Shaping a helical minibinder against a DDE-type transposase

A surface that mixes oily side chains with charges and exposed backbone asks two things of a binder: cover the nonpolar parts closely, and leave the polar groups with either water or a partner. The DDE-type integrase/transposase/recombinase from Aestuariirhabdus haliotis poses this problem across strands, loops and a helix, here to a three-helix minibinder of 69 residues. The structures and binding effects below, however reasonable, are computed predictions rather than measurements.

Target sequence: GSRRFLASGENLRSNGGVPDEKNKVWVADVTYLKVKQRWHYLSVIMDLYSRRIVGWSLDVTRTAEVTKRSLLAAVRKRQPRSGLMVHTDRGVEYRGGVYQTELKRHGMKHSLNRAGHCTDNAHMESFFHSLKAELIR

Starting binder: MSIKELSYYGLLLLKILVIEVLKAESDEEMEEAFKEAFEEAKSKGFPLTKEMQEDYKEIAKEVFEILKK

In silico complex, binder last:
């Protein structure tokens, strides 16, 4: 339940990491889908407080354009105030000038996440293994 | 759950939903696949509200429409 979640998320409550309302921190990430022998890139932005998806975009090319489009979709949906923090990994699709220009245009701050100390790919994949997701071709 | 874990598991769940929609041969099969994925995620401790489930289903169907072209 939420009590166990809060206990396991102690770092989420530490200084500056846990939002107290929606549209304070968004998390952006990209996943890859192989469909009919072709890679597709799904870019997603989630509101950390509500855990709802506020913007997304799909493309066959891995460029900053797909992340830009998901950001613009999220802005259109939520019309956030200046000062919102977007949290991403260190992917090139977020560090390039295209994405950075859009963040600045909307008054957004950019936070780069380091690898989570309590998670790794094997552990996360095991979490959803029974959902048959990890071996999708 | 950390911020990174929540983000990763949410994205993984959405990916599963898209894949299941791609496999489904009817709306009934699709809805059964959604139900199973959501129940599995809940059983693993991933917090899901009805609003989140609606969001995830809508997005998976939209992605499917693009991919089936």
């Amino acid at each position: 339940g939420s009590r166990r979640f809060l206990a396991s998320g102690e770092n989420l409550r530490s200084n500056g990491g846990v939002p107290d309302e929606k549209n304070k921190v968004w998390v952006a990430d990209v996943t890859y889908l192989k469909v009919k022998q072709r890679w597709h890139y799904l870019s997603v932005i989630m509101d950390l407080y509500s855990r709802r998806i506020v913007g997304w975009s799909l493309d066959v090319t891995r460029t900053a354009e797909v992340t830009k489009r998901s950001l613009l979709a999220a802005v259109r949906k939520r019309q956030p105030r200046s000062g919102l923090m977007v949290h991403t990994d260190r992917g090139v699709e977020y560090r390039g000038g295209v994405y950075q220009t859009e963040l600045k245009r909307h008054g957004m701050k950019h936070s780069l996440n380091r690898a989570g100390h309590c998670t790794d790919n094997a552990h996360m994949e095991s979490f959803f293994h029974s959902l048959k997701a990890e071996l999708i071709r | 759950m950390s911020i990174k874990e929540l983000s990763y598991y949410g994205l993984l769940l959405l990916k599963i939903l898209v894949i299941e929609v791609l496999k489904a041969e009817s709306d009934e099969e699709m809805e059964e696949a959604f139900k199973e994925a959501f129940e599995e995620a809940k059983s693993k401790g991933f917090p899901l509200t009805k609003e989140m489930q609606e969001d995830y289903k809508e997005i998976a169907k939209e992605v499917f429409e693009i991919l089936k072209k």

Initially, the binder's first helix lies against both the target's strands and the helix bearing Met124, Phe127 and Phe128. Its second helix also meets that target helix, while its third runs past target Arg52, Ile53, Trp56 and Leu58. Every substitution is in the binder, and each design is compared with the parent sequence, meaning the best one so far.

The first design changes serine 2 to proline, at a loop position with no lasting target contact. Predicted affinity is essentially unchanged, and the parent sequence stays. Pro2 finds no steady partner either, which probably explains the indifference, although neighbouring Ile3 now meets target Gly17.

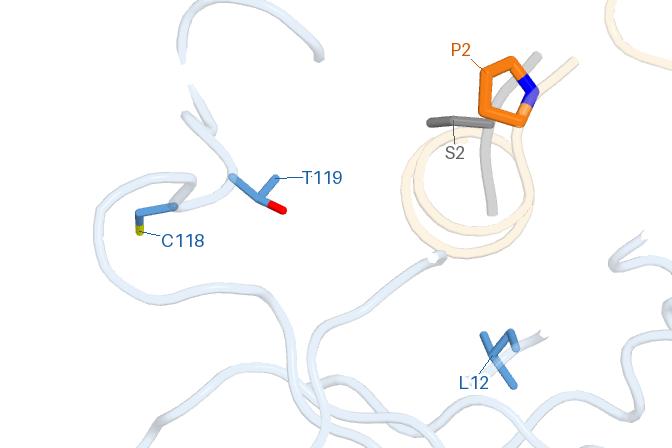
Serine 2 to proline near target Leu12, Cys118 and Thr119, with the old side chain gray, the new one orange and target residues blue. Each close-up shows one of several predicted models, with close polar atoms joined by dashes; a bond that most other predictions lack is treated as absent in the text.

The next design combines isoleucine 3 to leucine, leucine 14 to alanine and glutamate 51 to asparagine. Ile3 touches target Leu12 and Leu48, Leu14 touches Leu42, and Glu51 lies against Arg52. The modelled interaction gets much weaker, and the design is dropped. It cannot be placed reliably on the target. Lost nonpolar bulk at position 14 may contribute, but the three effects cannot be separated.

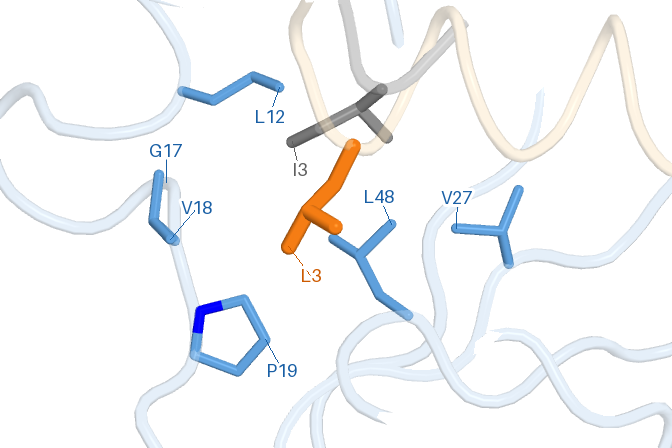
Isoleucine 3 to leucine, overlaid on the parent's pose near target Leu12, Val18, Val27 and Leu48.

Tyrosine 9 to methionine replaces a ring that rests against target Met124, Phe127 and Phe128. Predicted affinity increases, and Met9 enters the parent sequence. It keeps the Met124 and Phe127 contacts but not Phe128, and binder Leu6 leaves target Arg51. The gain may therefore reflect fit, with a flexible nonpolar chain settling more easily than a rigid phenol.

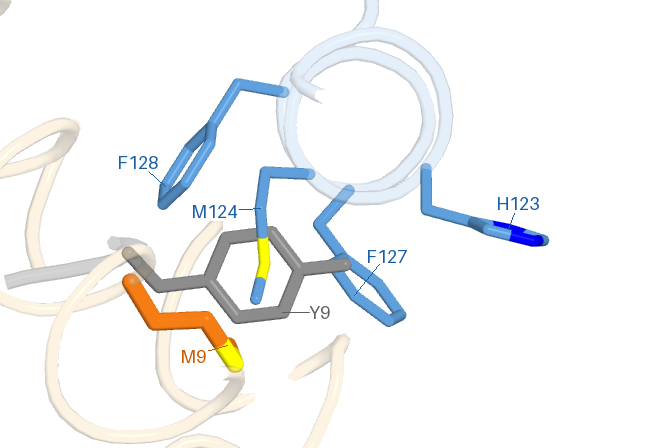
Tyrosine 9 to methionine beside target His123, Met124, Phe127 and Phe128.

Leucine 13 to methionine, tyrosine 56 to leucine and isoleucine 59 to asparagine come together. Leu13 has no regular partner, Tyr56 touches target Ile53 and hydrogen-bonds to the Arg51 backbone, and Ile59 covers target Ile53 and Trp56. The predicted effect is strongly negative, so none is kept. No dependable bound structure emerges. Leucine cannot supply tyrosine's hydrogen bond, and asparagine brings an amide to a nonpolar patch; either could be costly.

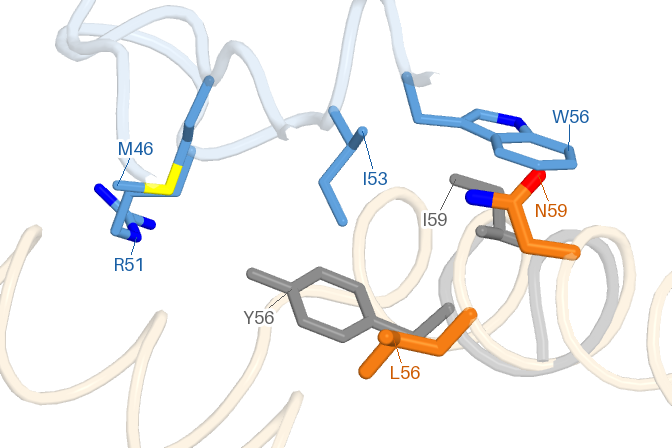
Tyrosine 56 to leucine and isoleucine 59 to asparagine, overlaid on the parent's pose by target Met46, Arg51, Ile53 and Trp56.

Isoleucine 59 to valine shortens that same side chain over target Ile53 and Trp56. The predicted effect is neutral, and isoleucine stays. Valine reaches both partners, suggesting that one carbon is dispensable here, and binder Met9 picks up target Phe128.

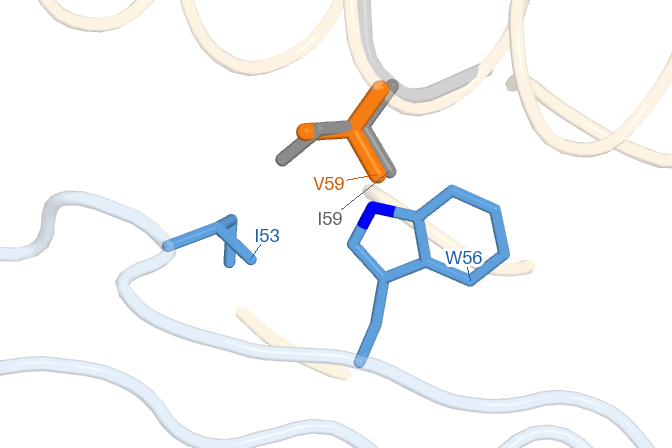
Isoleucine 59 to valine against target Ile53 and Trp56.

Leucine 67 to tyrosine alters the end of the third helix, where leucine meets target Val35, His40 and Leu58. The modelled interaction gets stronger, and Tyr67 is carried forward. The ring touches His40 and Leu58, and the whole binder shifts. Its Asp55 gains a hydrogen bond to the target's Ile53 backbone, while its first helix gives up some strand contacts. The benefit may come from this repositioning as much as from the ring.

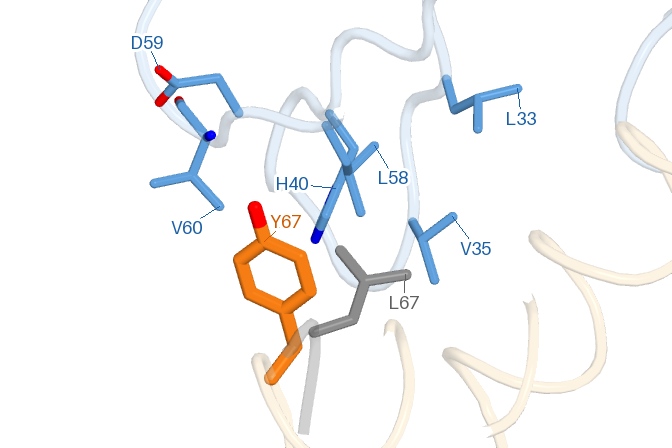
Leucine 67 to tyrosine among target Leu33, Val35, His40 and Leu58.

Lysine 44 to arginine keeps a positive charge on the second helix, where lysine leans on target Phe127. Predicted affinity holds level, so lysine remains. Arginine adds contact with target Leu131 and a hydrogen bond to Ser130, but binder Glu40 loses its own bond to that serine, perhaps an even trade.

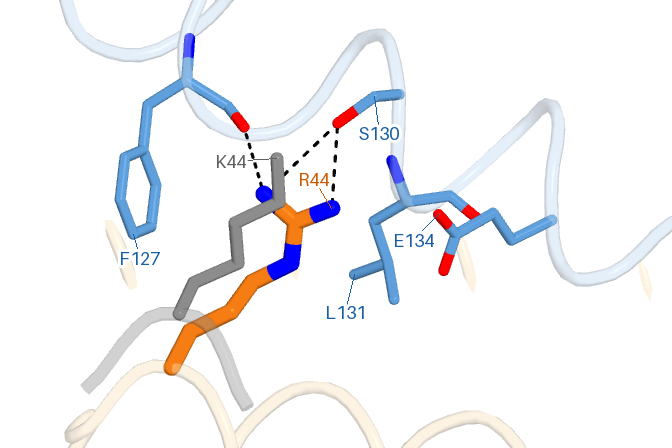
Lysine 44 to arginine near target Phe127, Ser130, Leu131 and Glu134.

Glutamate 20 to alanine removes a first-helix charge that only grazes target Leu131. Predicted affinity decreases sharply, and glutamate is retained. Ala20 has no stable partner, the binder moves, and its Met9 loses target Met124 and Phe127 while Ile3 loses Val18. The direct contacts of Glu20 do not explain so large an effect.

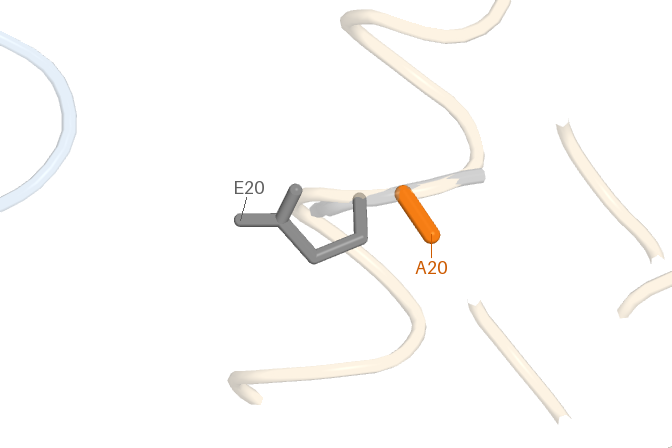
Glutamate 20 to alanine, with the old binder overlaid on the new pose and no target residue near enough to draw.

Another design carries isoleucine 3 to valine, methionine 9 to serine and glutamate 51 to glutamine. Ile3 now touches target Val18, Leu48 and Tyr49, Met9 spans Met124, Phe127 and Phe128, and Glu51 meets Arg52. The modelled interaction gets far weaker, leaving the parent sequence in place. The binding geometry is too uncertain to read. A small polar serine facing two phenylalanines is a reasonable suspect, though it is not tested alone.

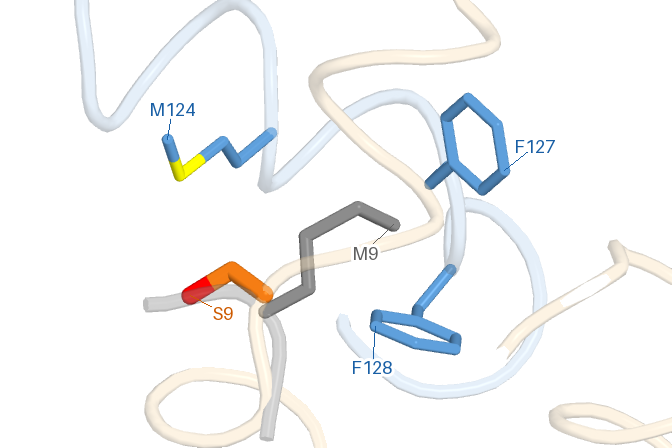
Methionine 9 to serine, overlaid on the parent's pose beside target Met124, Phe127 and Phe128.

Leucine 11 to phenylalanine arrives with isoleucine 16 to leucine and glutamate 40 to alanine. Leu11 sits on target Val44 and Met46, Ile16 on Phe128 and Lys132, and Glu40 bonds to Ser130 and touches Leu131. The predicted effect is positive, and all three join the parent sequence. Phe11 extends its reach to target Val27, Ala28 and Asp29, and Leu16 adds Leu131. Ala40 meets target Glu134, which now forms a salt bridge with binder Lys44. Fuller coverage of the strands and removal of an acid near Glu134 are both plausible contributors.

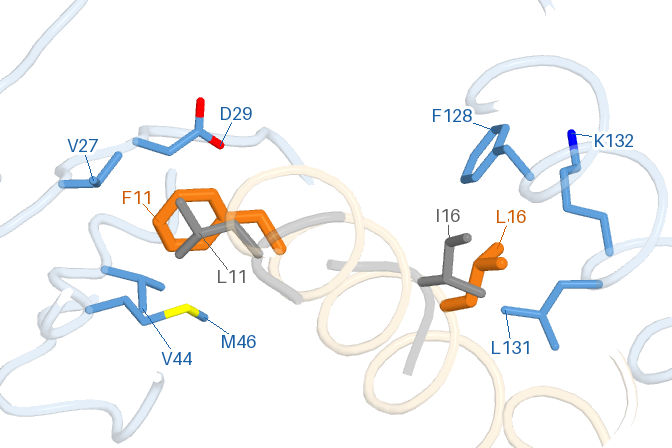
Leucine 11 to phenylalanine and isoleucine 16 to leucine, with target Val27, Asp29, Val44, Met46, Phe128, Leu131 and Lys132.

Next come lysine 4 to arginine, leucine 6 to isoleucine and alanine 37 to serine. Lys4 contacts target His87, Leu6 skims Arg51, and Ala37 meets Leu135. Predicted affinity hardly moves, and none is adopted. Ile6 sits more firmly on Arg51, Arg4 only brushes its surroundings, and Ser37 keeps Leu135, so small gains and losses may cancel.

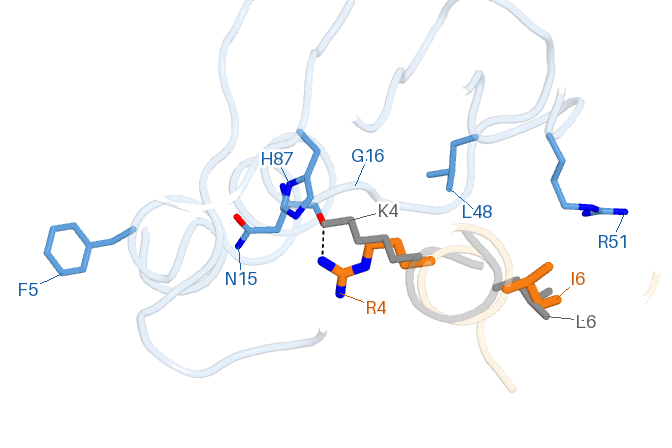
Lysine 4 to arginine and leucine 6 to isoleucine near target Asn15, Gly16, Leu48, Arg51 and His87.

Leucine 12 to isoleucine moves the branch point of a side chain resting on target Phe128. The modelled interaction is about as strong as before, and leucine stays. Ile12 also reaches target Met124 and Phe127, a reminder that touching more residues need not improve a design.

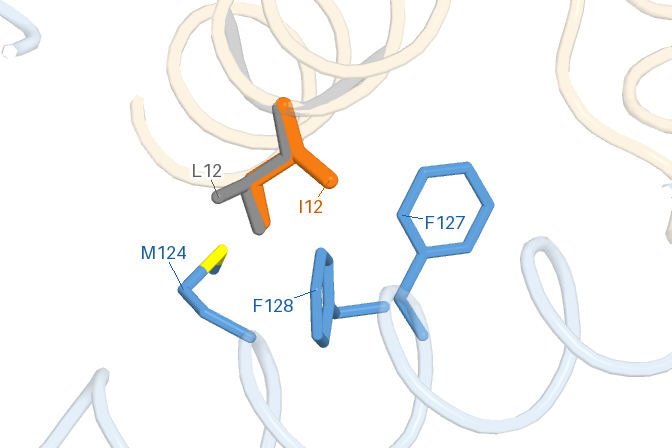
Leucine 12 to isoleucine beside target Met124, Phe127 and Phe128.

Leucine 6 to asparagine, leucine 12 to phenylalanine and glutamate 36 to methionine follow. Leu12 has its Phe128 contact, while Leu6 and Glu36 only skim target Arg51 and Leu135, respectively. With a neutral predicted effect, the parent sequence stands. Asn6 disengages and Met36 stays peripheral. Phe12 adds target Leu131, but binder Leu16 trades Phe128 for Leu135, suggesting that packing is merely redistributed.

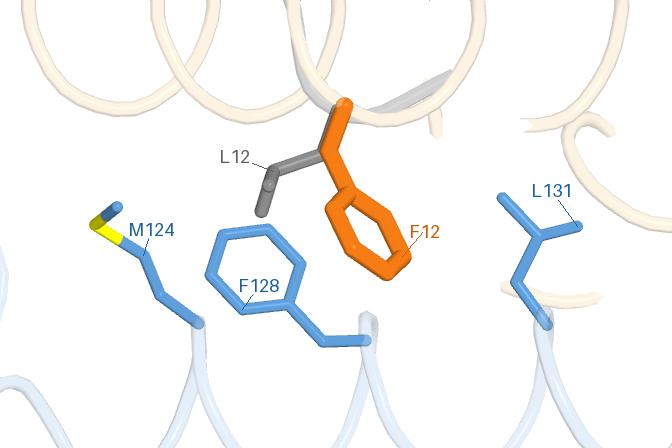
Leucine 12 to phenylalanine beside target Met124, Phe128 and Leu131.

Along the first helix, one design makes lysine 4 to leucine, serine 7 to valine and isoleucine 19 to glutamine. Lys4 touches target His87, Ser7 scarcely reaches Val27, Met46 and Leu48, and Ile19 lies on Leu33. Predicted affinity increases, and this becomes the parent sequence. Leu4 adds Val27 and Leu48, Val7 settles against Val27, Met46, Leu48 and Arg51, and Gln19 keeps Leu33. Replacing polar groups over a hydrophobic patch is the likeliest explanation, although no substitution is isolated.

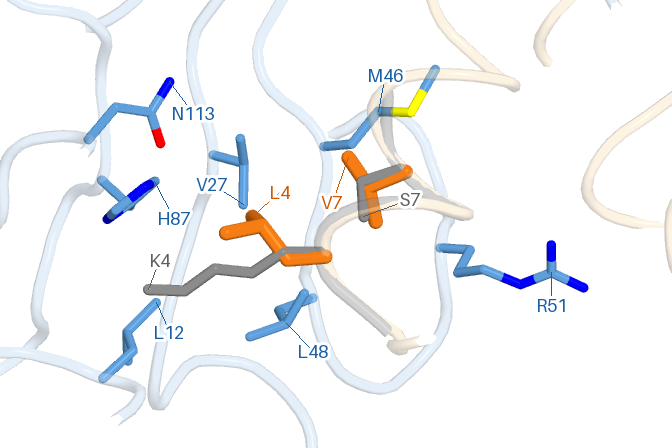
Lysine 4 to leucine and serine 7 to valine among target Val27, Met46, Leu48, Arg51 and His87.

Tyrosine 67 to leucine restores the starting residue. By now the tyrosine touches target Val35, His40 and Leu58, hydrogen-bonds to His40, and bonds through its backbone to Lys36. Predicted affinity is little changed, and Tyr67 stays. Leucine keeps His40 and Leu58, and binder Ile66 also meets Leu58, possibly compensating. The ring's earlier advantage seems to depend on the surrounding sequence.

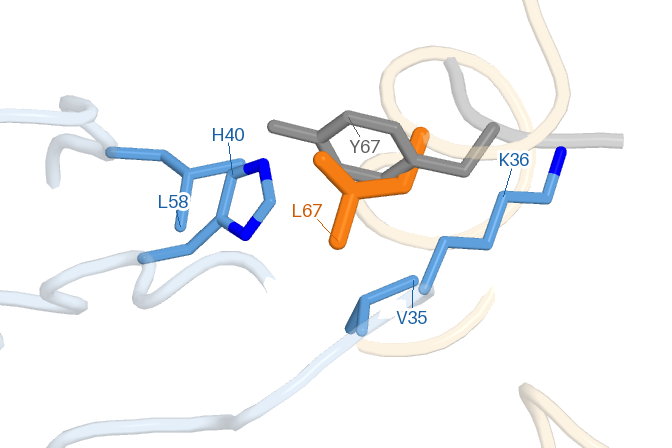
Tyrosine 67 to leucine near target Val35, Lys36, His40 and Leu58.

Glutamate 5 to isoleucine, lysine 44 to leucine and glutamate 51 to glutamine each remove a charge. Glu5 hydrogen-bonds to target Asn121, Lys44 touches Phe127 while bonding to Ser130 and pairing with Glu134, and Glu51 meets Arg52. The modelled interaction holds steady, and the parent sequence is kept. Ile5 finds target Met124, Leu44 covers Phe127, Ser130 and Leu131, and Gln51 retains Arg52. Nonpolar contact may offset the lost polar bonds, which are often worth little where water competes.

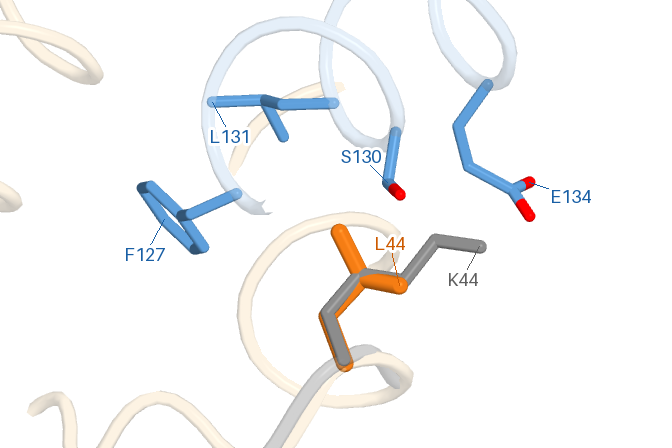
Lysine 44 to leucine beside target Phe127, Ser130, Leu131 and Glu134.

Lysine 44 to leucine recurs with isoleucine 3 to glutamine and valine 7 to proline. Lys44 has the partners just described, Ile3 touches target Leu48 and Arg51, and Val7 touches those plus Val27 and Met46. The predicted effect is negligible, and nothing is carried forward. Gln3 moves to target Val18, Pro7 keeps Val27 and Leu48, and Leu44 sits as before. Proline often disrupts helices, but may be tolerated this near the start of one.

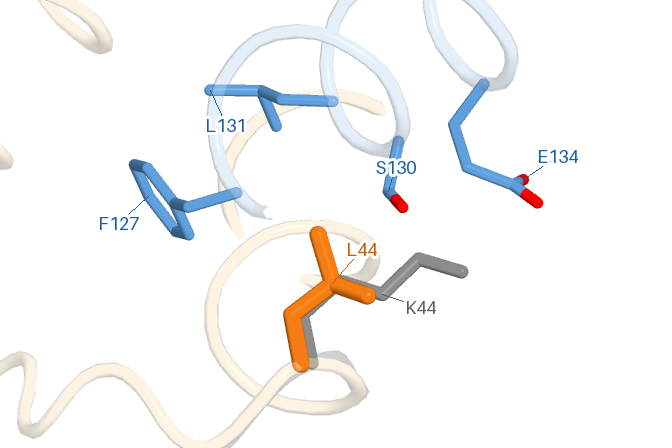
Lysine 44 to leucine in this combination, with target Phe127, Ser130, Leu131 and Glu134.

Glutamate 5 to threonine, methionine 30 to isoleucine and tyrosine 67 to leucine alter all three helices. Glu5 bonds to target Asn121 and Tyr67 to His40 and Lys36, while Met30 has no consistent partner. Predicted affinity stays about the same, as does the parent sequence. Thr5 meets target Met124, Ile30 remains unengaged, and Leu67 touches His40 and Leu58. These hydrogen bonds again appear replaceable.

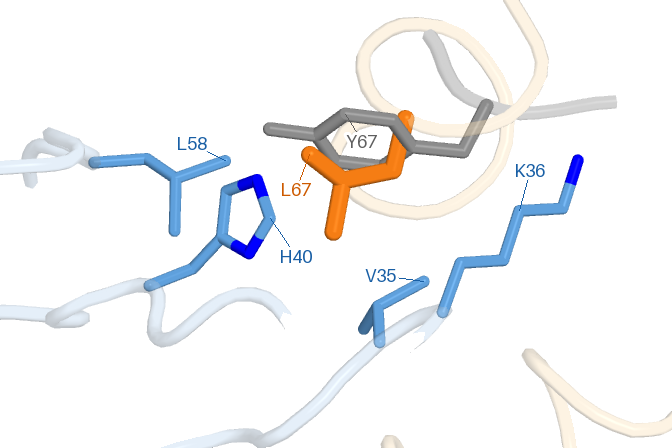
Tyrosine 67 to leucine in this combination, with target Val35, Lys36, His40 and Leu58.

Isoleucine 59 to valine returns in the current parent sequence, where isoleucine still covers target Ile53 and Trp56. The modelled interaction is neither clearly stronger nor weaker, and isoleucine remains. Valine holds both contacts, so either branched side chain appears sufficient.

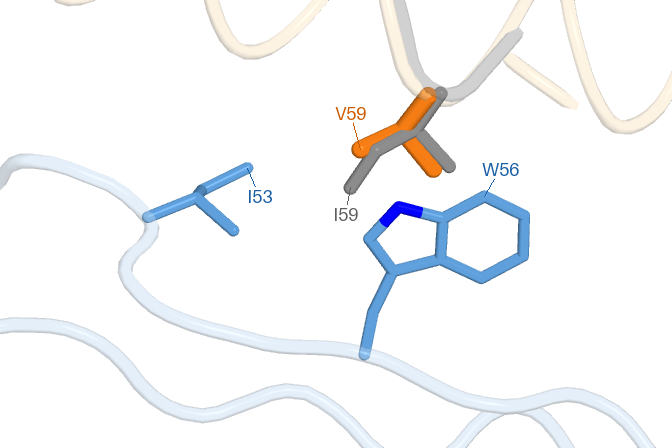
Isoleucine 59 to valine beside target Ile53 and Trp56.

The best design overall carries Leu4, Val7, Met9, Phe11, Leu16, Gln19, Ala40 and Tyr67. Its predicted binding is far stronger than that of the starting binder, and its interface is modelled with confidence.

Its sequence: MSILELVYMGFLLLKLLVQEVLKAESDEEMEEAFKEAFEAAKSKGFPLTKEMQEDYKEIAKEVFEIYKK

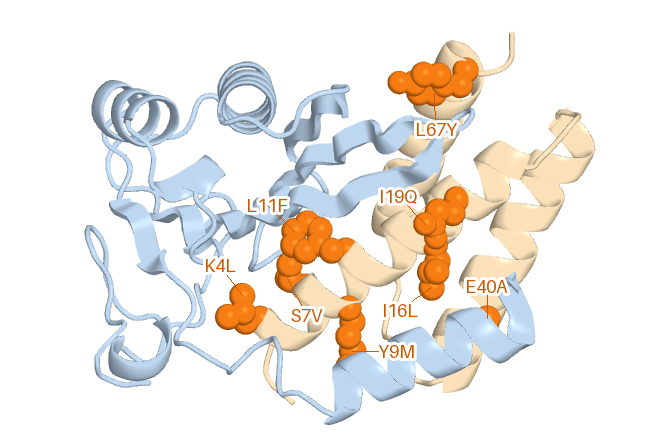
The whole final complex, with the target pale blue, the binder pale orange and side chains that differ from the start as orange spheres.

The predictions favor a first helix that presents a broad nonpolar face. Binder Leu4, Val7 and the larger Phe11 cover the patch around target Val27, Val44, Met46 and Leu48, though each arrives in a group of substitutions. Binder positions 9, 12 and 16 suit hydrophobic side chains against target Met124, Phe127, Phe128 and Leu131, with methionine preferred to tyrosine at 9 and several shapes accepted at 12. On the third helix, the favored arrangement keeps Tyr56 against target Ile53, isoleucine or valine at 59 against Ile53 and Trp56, and Asp55 paired with target Arg52. Binder positions 5, 44 and 67 are more permissive and can exchange polar bonds for packing.

The predictions argue against alanine in place of binder Glu20, despite its slight contact. Less certainly, because the evidence comes from combined substitutions, they also argue against small or polar replacements at binder positions 9, 14 and 59, namely serine, alanine and asparagine, and against giving up the tyrosine at 56.